# Nanobody substitutions against leucine-rich repeat-containing protein 7

Target, leucine-rich repeat-containing protein 7 (possibly a single domain): MTTKRKIIGRLVPCRCFRAEEEVISVLDYSHCSLQHVPKEVYSFERSLEELYLDANQIDELPKPLFGCQALRKLSVPDNDLSSLPTTIASLVNLRELDISKNGKHSTCECRA

Starting nanobody: QVQLQESGGGLVQAGGSLRLSCAASGSISSNHIMGWYRQAPGKQRELLASILSKDEIYYADSVKDRFTISRDNAKNTVYLQINSLKPEDTAVYYCNSITMSFRRPANKYWGQGTQVTVSS

Predicted starting complex, target first:
Amino acid sequence: MTTKRKIIGRLVPCRCFRAEEEVISVLDYSHCSLQHVPKEVYSFERSLEELYLDANQIDELPKPLFGCQALRKLSVPDNDLSSLPTTIASLVNLRELDISKNGKHSTCECRA
Amino acid sequence: QVQLQESGGGLVQAGGSLRLSCAASGSISSNHIMGWYRQAPGKQRELLASILSKDEIYYADSVKDRFTISRDNAKNTVYLQINSLKPEDTAVYYCNSITMSFRRPANKYWGQGTQVTVSS
Repeated sequence: MTTKRKIIGRLVPCRCFRAEEEVISVLDYSHCSLQHVPKEVYSFERSLEELYLDANQIDELPKPLFGCQALRKLSVPDNDLSSLPTTIASLVNLRELDISKNGKHSTCECRA
Repeated sequence: QVQLQESGGGLVQAGGSLRLSCAASGSISSNHIMGWYRQAPGKQRELLASILSKDEIYYADSVKDRFTISRDNAKNTVYLQINSLKPEDTAVYYCNSITMSFRRPANKYWGQGTQVTVSS
């Protein structure tokens, strides 16, 4: 077995940078003006434990995200989510879920 | 805090049926995603079904023809009807609640589990 390392994938500004042959367990895309969850997240579905998407413009969590079975923390506060799919239940290791400061942008009137 | 208690498991012959119940200590409402899972020895816990409302239900492909999830909010109870049981369905079955809030972080609660054993 090759040695696994935990690497925090951090974007400055808003790009994931990974070292060669490393296992990524933490990705932080906070304040990246994202409208969608980046596709590169799904390249780490076996190892990703923490995902931060704070303060973006994401309006849905797509189905591939729920294949990230190692995920224990999902942070998506201050985005444009109006609902969560019931498939979020598939994240059996999820211990922390933050979707605060969402829902206020679910319609053109922005009613909560 | 939500406390969950599963019941309805037991020993059943192949081809049989059971109805599992998950009683919640507090009100379950439209902001609670309720789920049923199972874990067989040596395997990872897997989602079988989840429900938010009568119109928002998910089933895993492996069980969608045989299992039915439902909820009775007046009784604070979620059910899993498990039909046409096979020996490979032998596992501990768990109930789960995810409380969603746009104001605070979500909370996730597990029950203690109920054993289902299917004999051939």

At the starting site, the binder's CDR1, CDR2 and framework meet the target's T86–S90 helix, while CDR3 runs along target L97–G103. Numbering is sequential along each chain, with no antibody scheme.

Every structure and effect on binding here is a computational prediction, not a measurement. Each step substitutes binder residues in the working design, which is replaced only when a variant does better.

## Y58H/F102P/R104G/K108F

Problem: Binder Y58 contacts target T87, F102 contacts target I99 and K101–G103, R104 has no steady partner, and K108 hydrogen-bonds to the target's backbone at L91, V92 and L94. What do these substitutions do to affinity?

Solution: They raise predicted affinity, and all are kept. F108 lies against target L94–L97, H58 adds target T86, and P102 and G104 make only light contact. Binder I33 gains target L84, and binder M100 gains target I99. Aromatic packing by F108 may help, but no substitution is isolated.

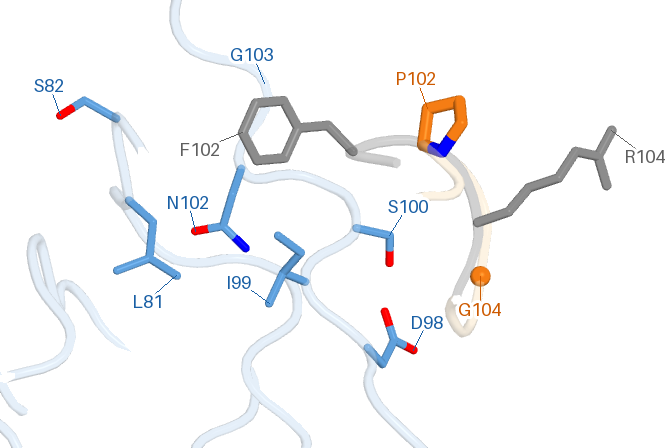
F102P/R104G near target D98–S100, with old side chains gray, new ones orange and target residues blue. Dashes in these pictures mark polar contacts in a single prediction; the description keeps to bonds found in a majority of the models.

## S50M/M100V/G104Q/P105N

Problem: Binder S50 hydrogen-bonds to target T86's backbone, M100 contacts target L84 and I99, and G104 and P105 skim target D98. Is this variant stronger, weaker or unchanged?

Solution: Much weaker, as predicted, with no reliable binding pose. Methionine may crowd the helix while sacrificing serine's hydrogen bond.

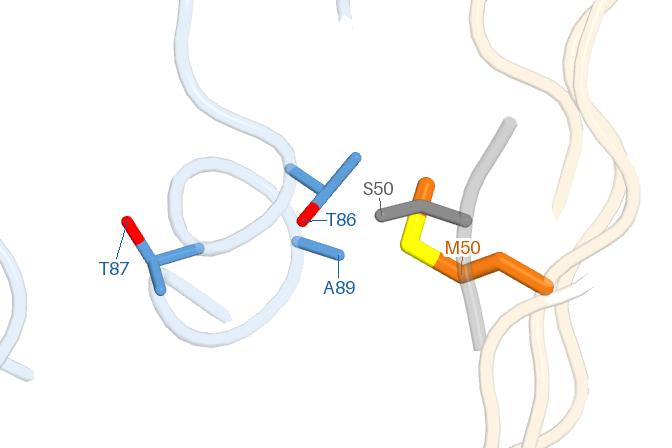
S50M beside target T86, T87 and A89.

## L52T/E56N/P102H/P105H

Problem: Binder L52 and E56 graze target T86, P102 grazes target S100 and K101, and P105 grazes target L97 and D98. Is binding up, down or flat?

Solution: About flat in the prediction, so nothing is kept. The pose shifts: H105 hydrogen-bonds to target D98, and binder G104 to target I99. Losing binder S50's hydrogen bond and binder H58's contact with target T87 may offset these gains.

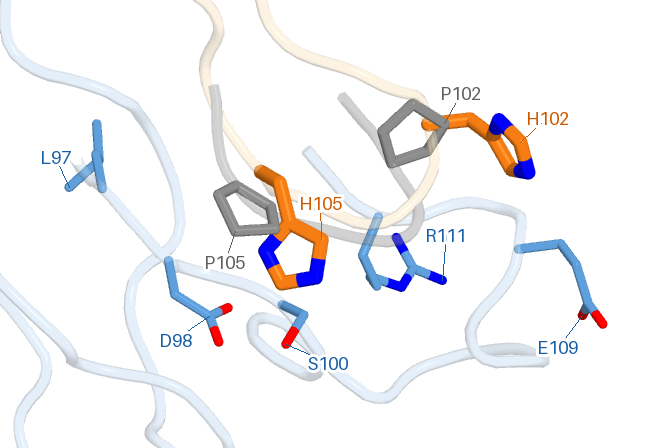
P102H/P105H, superposed near target L97, D98 and S100.

## I51L/I98K

Problem: Binder I51 brushes target T86, and I98 rests on target A89. What happens to binding?

Solution: It is predicted to fall sharply, and no dependable pose emerges. Burying lysine's charge in a nonpolar patch is a plausible cause.

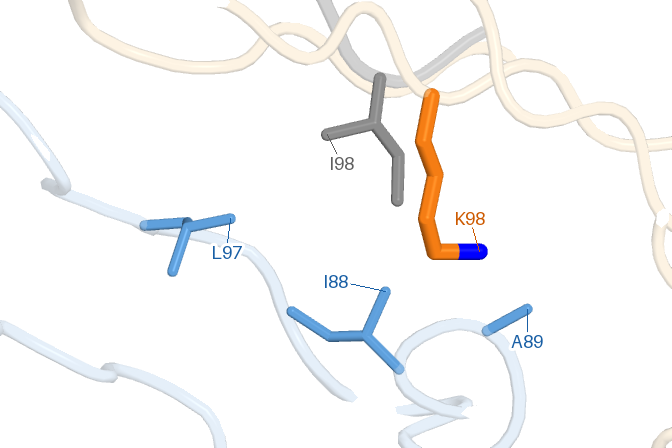
I98K with target I88, A89 and L97.

## E56Q/G104S

Problem: Binder E56 skims target T86, and G104 skims target D98 and S100. What does this pair do to affinity?

Solution: It leaves computed affinity about unchanged and is dropped. Both new residues make only marginal contact, probably too little to matter.

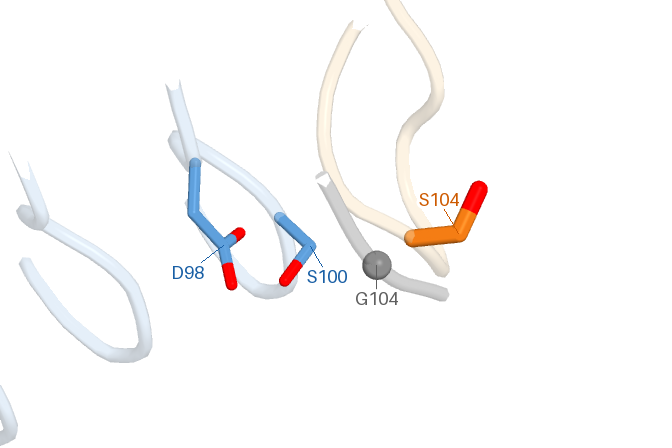
G104S near target D98 and S100.

## L52S

Problem: Binder L52 just reaches target L84 and T86. Sort L52S into a bin: stronger binder, weaker binder or no change.

Solution: A much stronger predicted binder, which becomes the working design. S52 only grazes target T86, so contacts do not explain the gain. A small polar residue may fit this edge better.

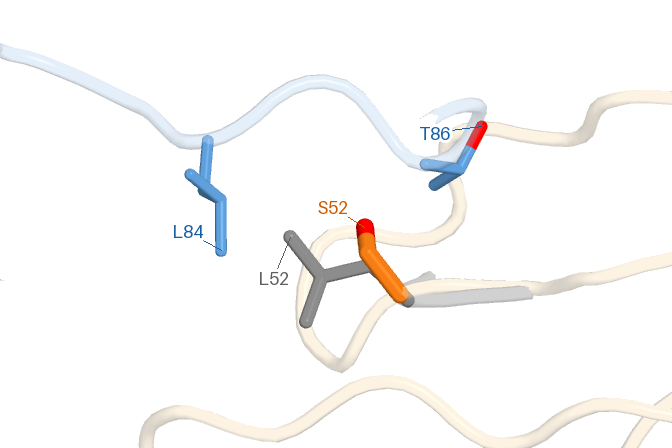
L52S beside target L84 and T86.

## S52A/P102Y

Problem: Binder S52 grazes target T86, and P102 now shares a backbone hydrogen bond with target K101. Does binding go up, go down or stay flat?

Solution: Predicted binding is far down. A52 still grazes target T86, while Y102 keeps the backbone bond and adds target I99 and N102. The contacts leave the loss unexplained.

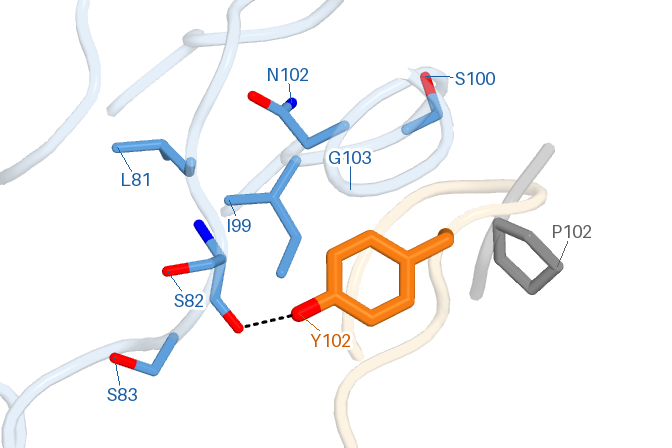
P102Y near target I99, S100 and N102.

## S50K/S52G

Problem: Binder S50 hydrogen-bonds to target T86, which S52 brushes. What happens to binding in this variant?

Solution: It is expected to drop steeply, with no trustworthy pose. Lysine may be too long for serine's place against the helix.

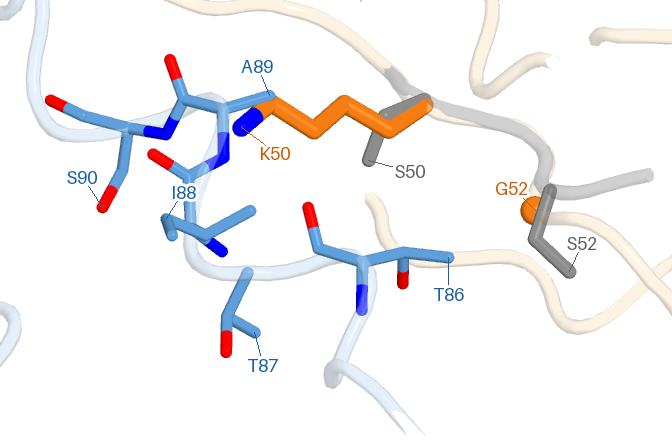
S50K/S52G, superposed beside target T86–S90.

## P102H/A106F

Problem: Binder P102 and A106 form backbone hydrogen bonds with target K101 and L97, respectively, and A106 also nestles against its partner. Tell me what these substitutions do to affinity.

Solution: They greatly lower modelled affinity. In a shifted pose, H102 bonds to target I99 and S100, F106 contacts target I88 and L94–L97, and binder R103 forms a salt bridge with target D98. Binder M100 and F108 lose contacts, suggesting that the bulky F106 displaces CDR3.

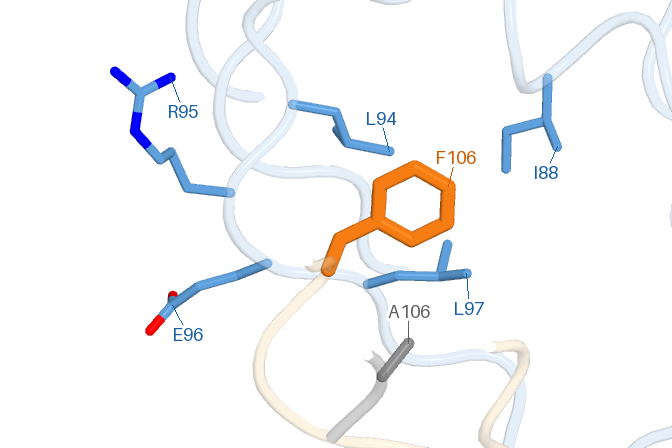
A106F, superposed near target I88 and L94–L97.

## E56H/S101T

Problem: Binder E56 now rests on target T86, and S101 skims target S100. Is the variant stronger, weaker or unchanged?

Solution: Weaker, by prediction. H56 scarcely reaches target T86, while T101 still skims target S100. Looser packing at the helix may be responsible.

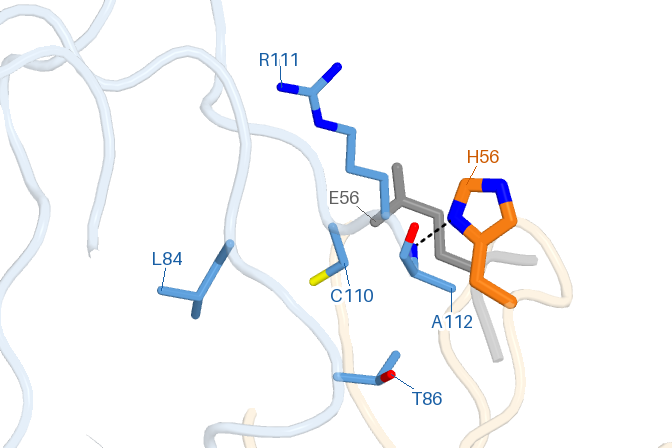
E56H near target L84, T86 and C110–A112.

## S50E/S101P

Problem: Binder S50 bonds to target T86's backbone, and S101 brushes target S100. Answer up, down or flat: how does binding respond?

Solution: Far down in the computation, without a credible pose. Charged glutamate cannot donate a hydrogen bond as serine can, and proline may distort CDR3.

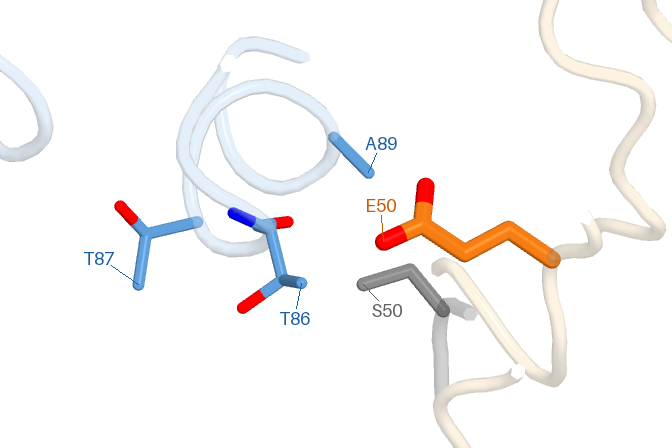
S50E beside target T86, T87 and A89.

## I33L/S52D/I98L/S101N

Problem: Binder I33 contacts target L84, while S52, I98 and S101 graze target T86, L97 and S100, respectively. What happens to binding?

Solution: It is predicted to fall heavily. L33 moves to target T86 and A89, D52 presses on target T86, L98 meets target L97, and N101 stays peripheral. Binder M100 loses target I99. That loss, or the charge on D52, may outweigh the added packing.

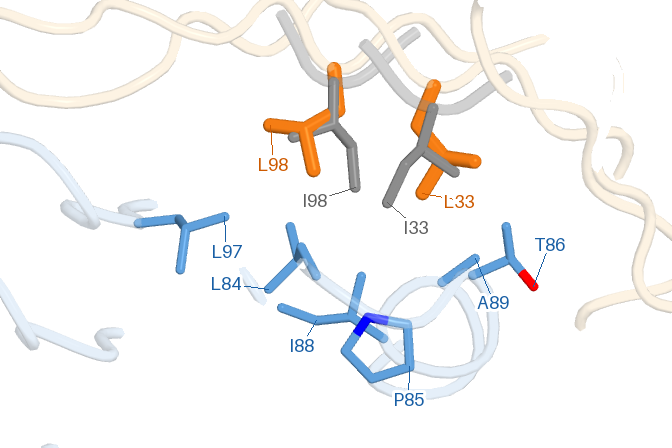
I33L/I98L with target L84, T86, A89 and L97.

## S52D/H58N/I98V/P102R

Problem: Binder S52 and I98 skim target T86 and L97, respectively, H58 contacts target T87, and P102 bonds to target K101. What does this set do to affinity?

Solution: It sharply lowers predicted affinity. D52 and N58 lean on target T86, V98 and R102 keep the old contacts, and binder Y37 loses its packing against target A89. The fit around the helix may be disturbed.

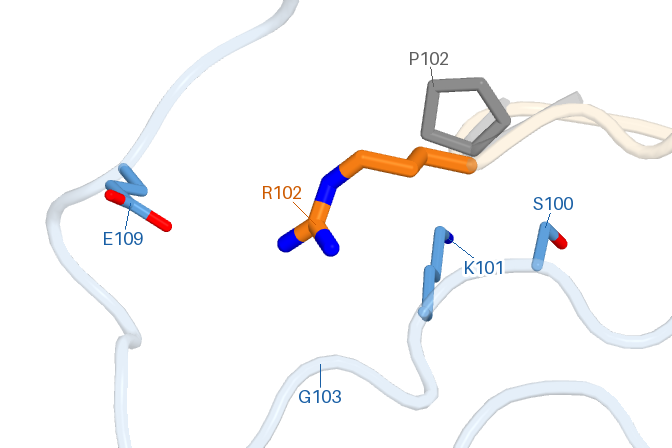
P102R near target S100, K101 and E109.

## I51L/S52D/G104E/P105F

Problem: Binder I51 and S52 brush target T86, while G104 and P105 brush target D98 and its neighbors. Which bin fits: stronger, weaker or no change?

Solution: A much weaker predicted binder. F105 settles on target D98, D52 and E104 make faint contact, and L51 has no steady partner. Aspartate at binder position 52 is again a suspect, and E104 may repel target D98.

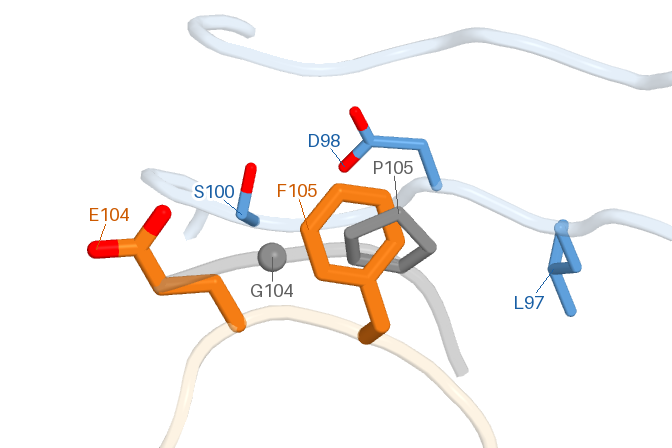
G104E/P105F with target L97, D98 and S100.

## G104Q/P105F

Problem: Binder G104 grazes target D98 and S100, and P105 grazes target L97 and D98. Is binding up, down or flat?

Solution: Modelled binding is far down, and the pose is uncertain. Glycine and proline may support a turn that this pair cannot hold.

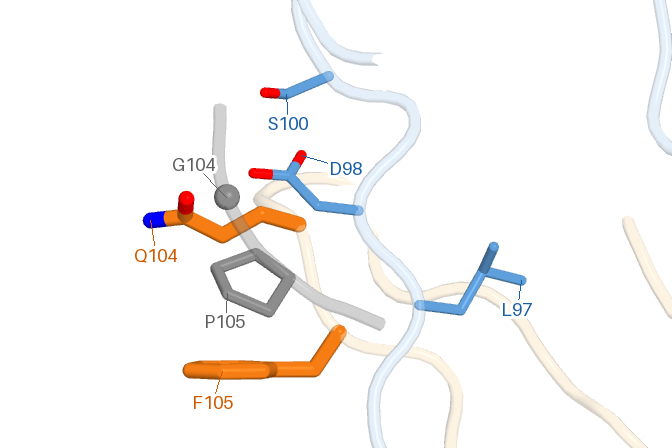
G104Q/P105F near target L97, D98 and S100.

## K54D/M100I

Problem: Binder K54 just reaches target S82, and M100 contacts target L84 and I99. What happens to binding?

Solution: It is predicted to rise, and both substitutions are kept. D54 forms a salt bridge with target R111, I100 retains target I99, and binder S30 and N31 gain hydrogen bonds to target R111 and C110, respectively. The charge reversal plausibly recruits the target's tail, though neither substitution is tested alone.

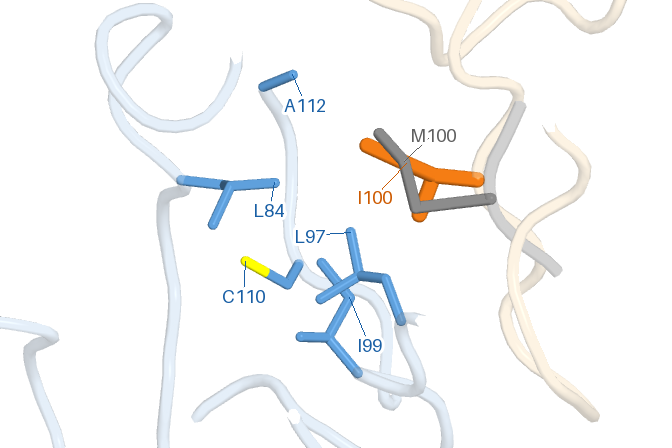
M100I among target L84, L97, I99, C110 and A112.

## The resulting design

The best design carries L52S/K54D/Y58H/M100I/F102P/R104G/K108F. It has a confidently modelled interface and is predicted to bind far better than the start.

Final sequence: QVQLQESGGGLVQAGGSLRLSCAASGSISSNHIMGWYRQAPGKQRELLASISSDDEIHYADSVKDRFTISRDNAKNTVYLQINSLKPEDTAVYYCNSITISPRGPANFYWGQGTQVTVSS

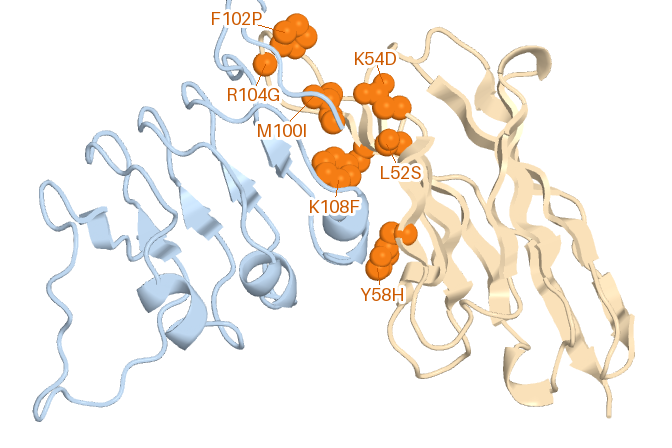
The final complex, with the target pale blue, the binder pale orange and substituted side chains as orange spheres.

## What does this target want from a binder?

At the target's helix, the predictions favor a small hydrogen-bond donor at binder position 50, surrounded by packing from binder I33, Y37, L47, E56 and H58. Serine at binder position 52 is the only individually isolated gain, and in the final complex it hydrogen-bonds to target A112. Nearby, the binder's acidic D54 and polar N31 and S53 engage the target's tail around R111.

Along the target's strand, the predictions favor backbone hydrogen bonds from binder P102 and the small A106, with hydrophobic packing from binder I100 and the aromatic F108.

They disfavor binder variants with long or charged residues at 50, aspartate at 52, lysine at 98, a bulky ring at 106, or glutamine or glutamate at 104 alongside loss of proline at 105. Each of these appears only in combination with other substitutions, so individual blame remains an inference.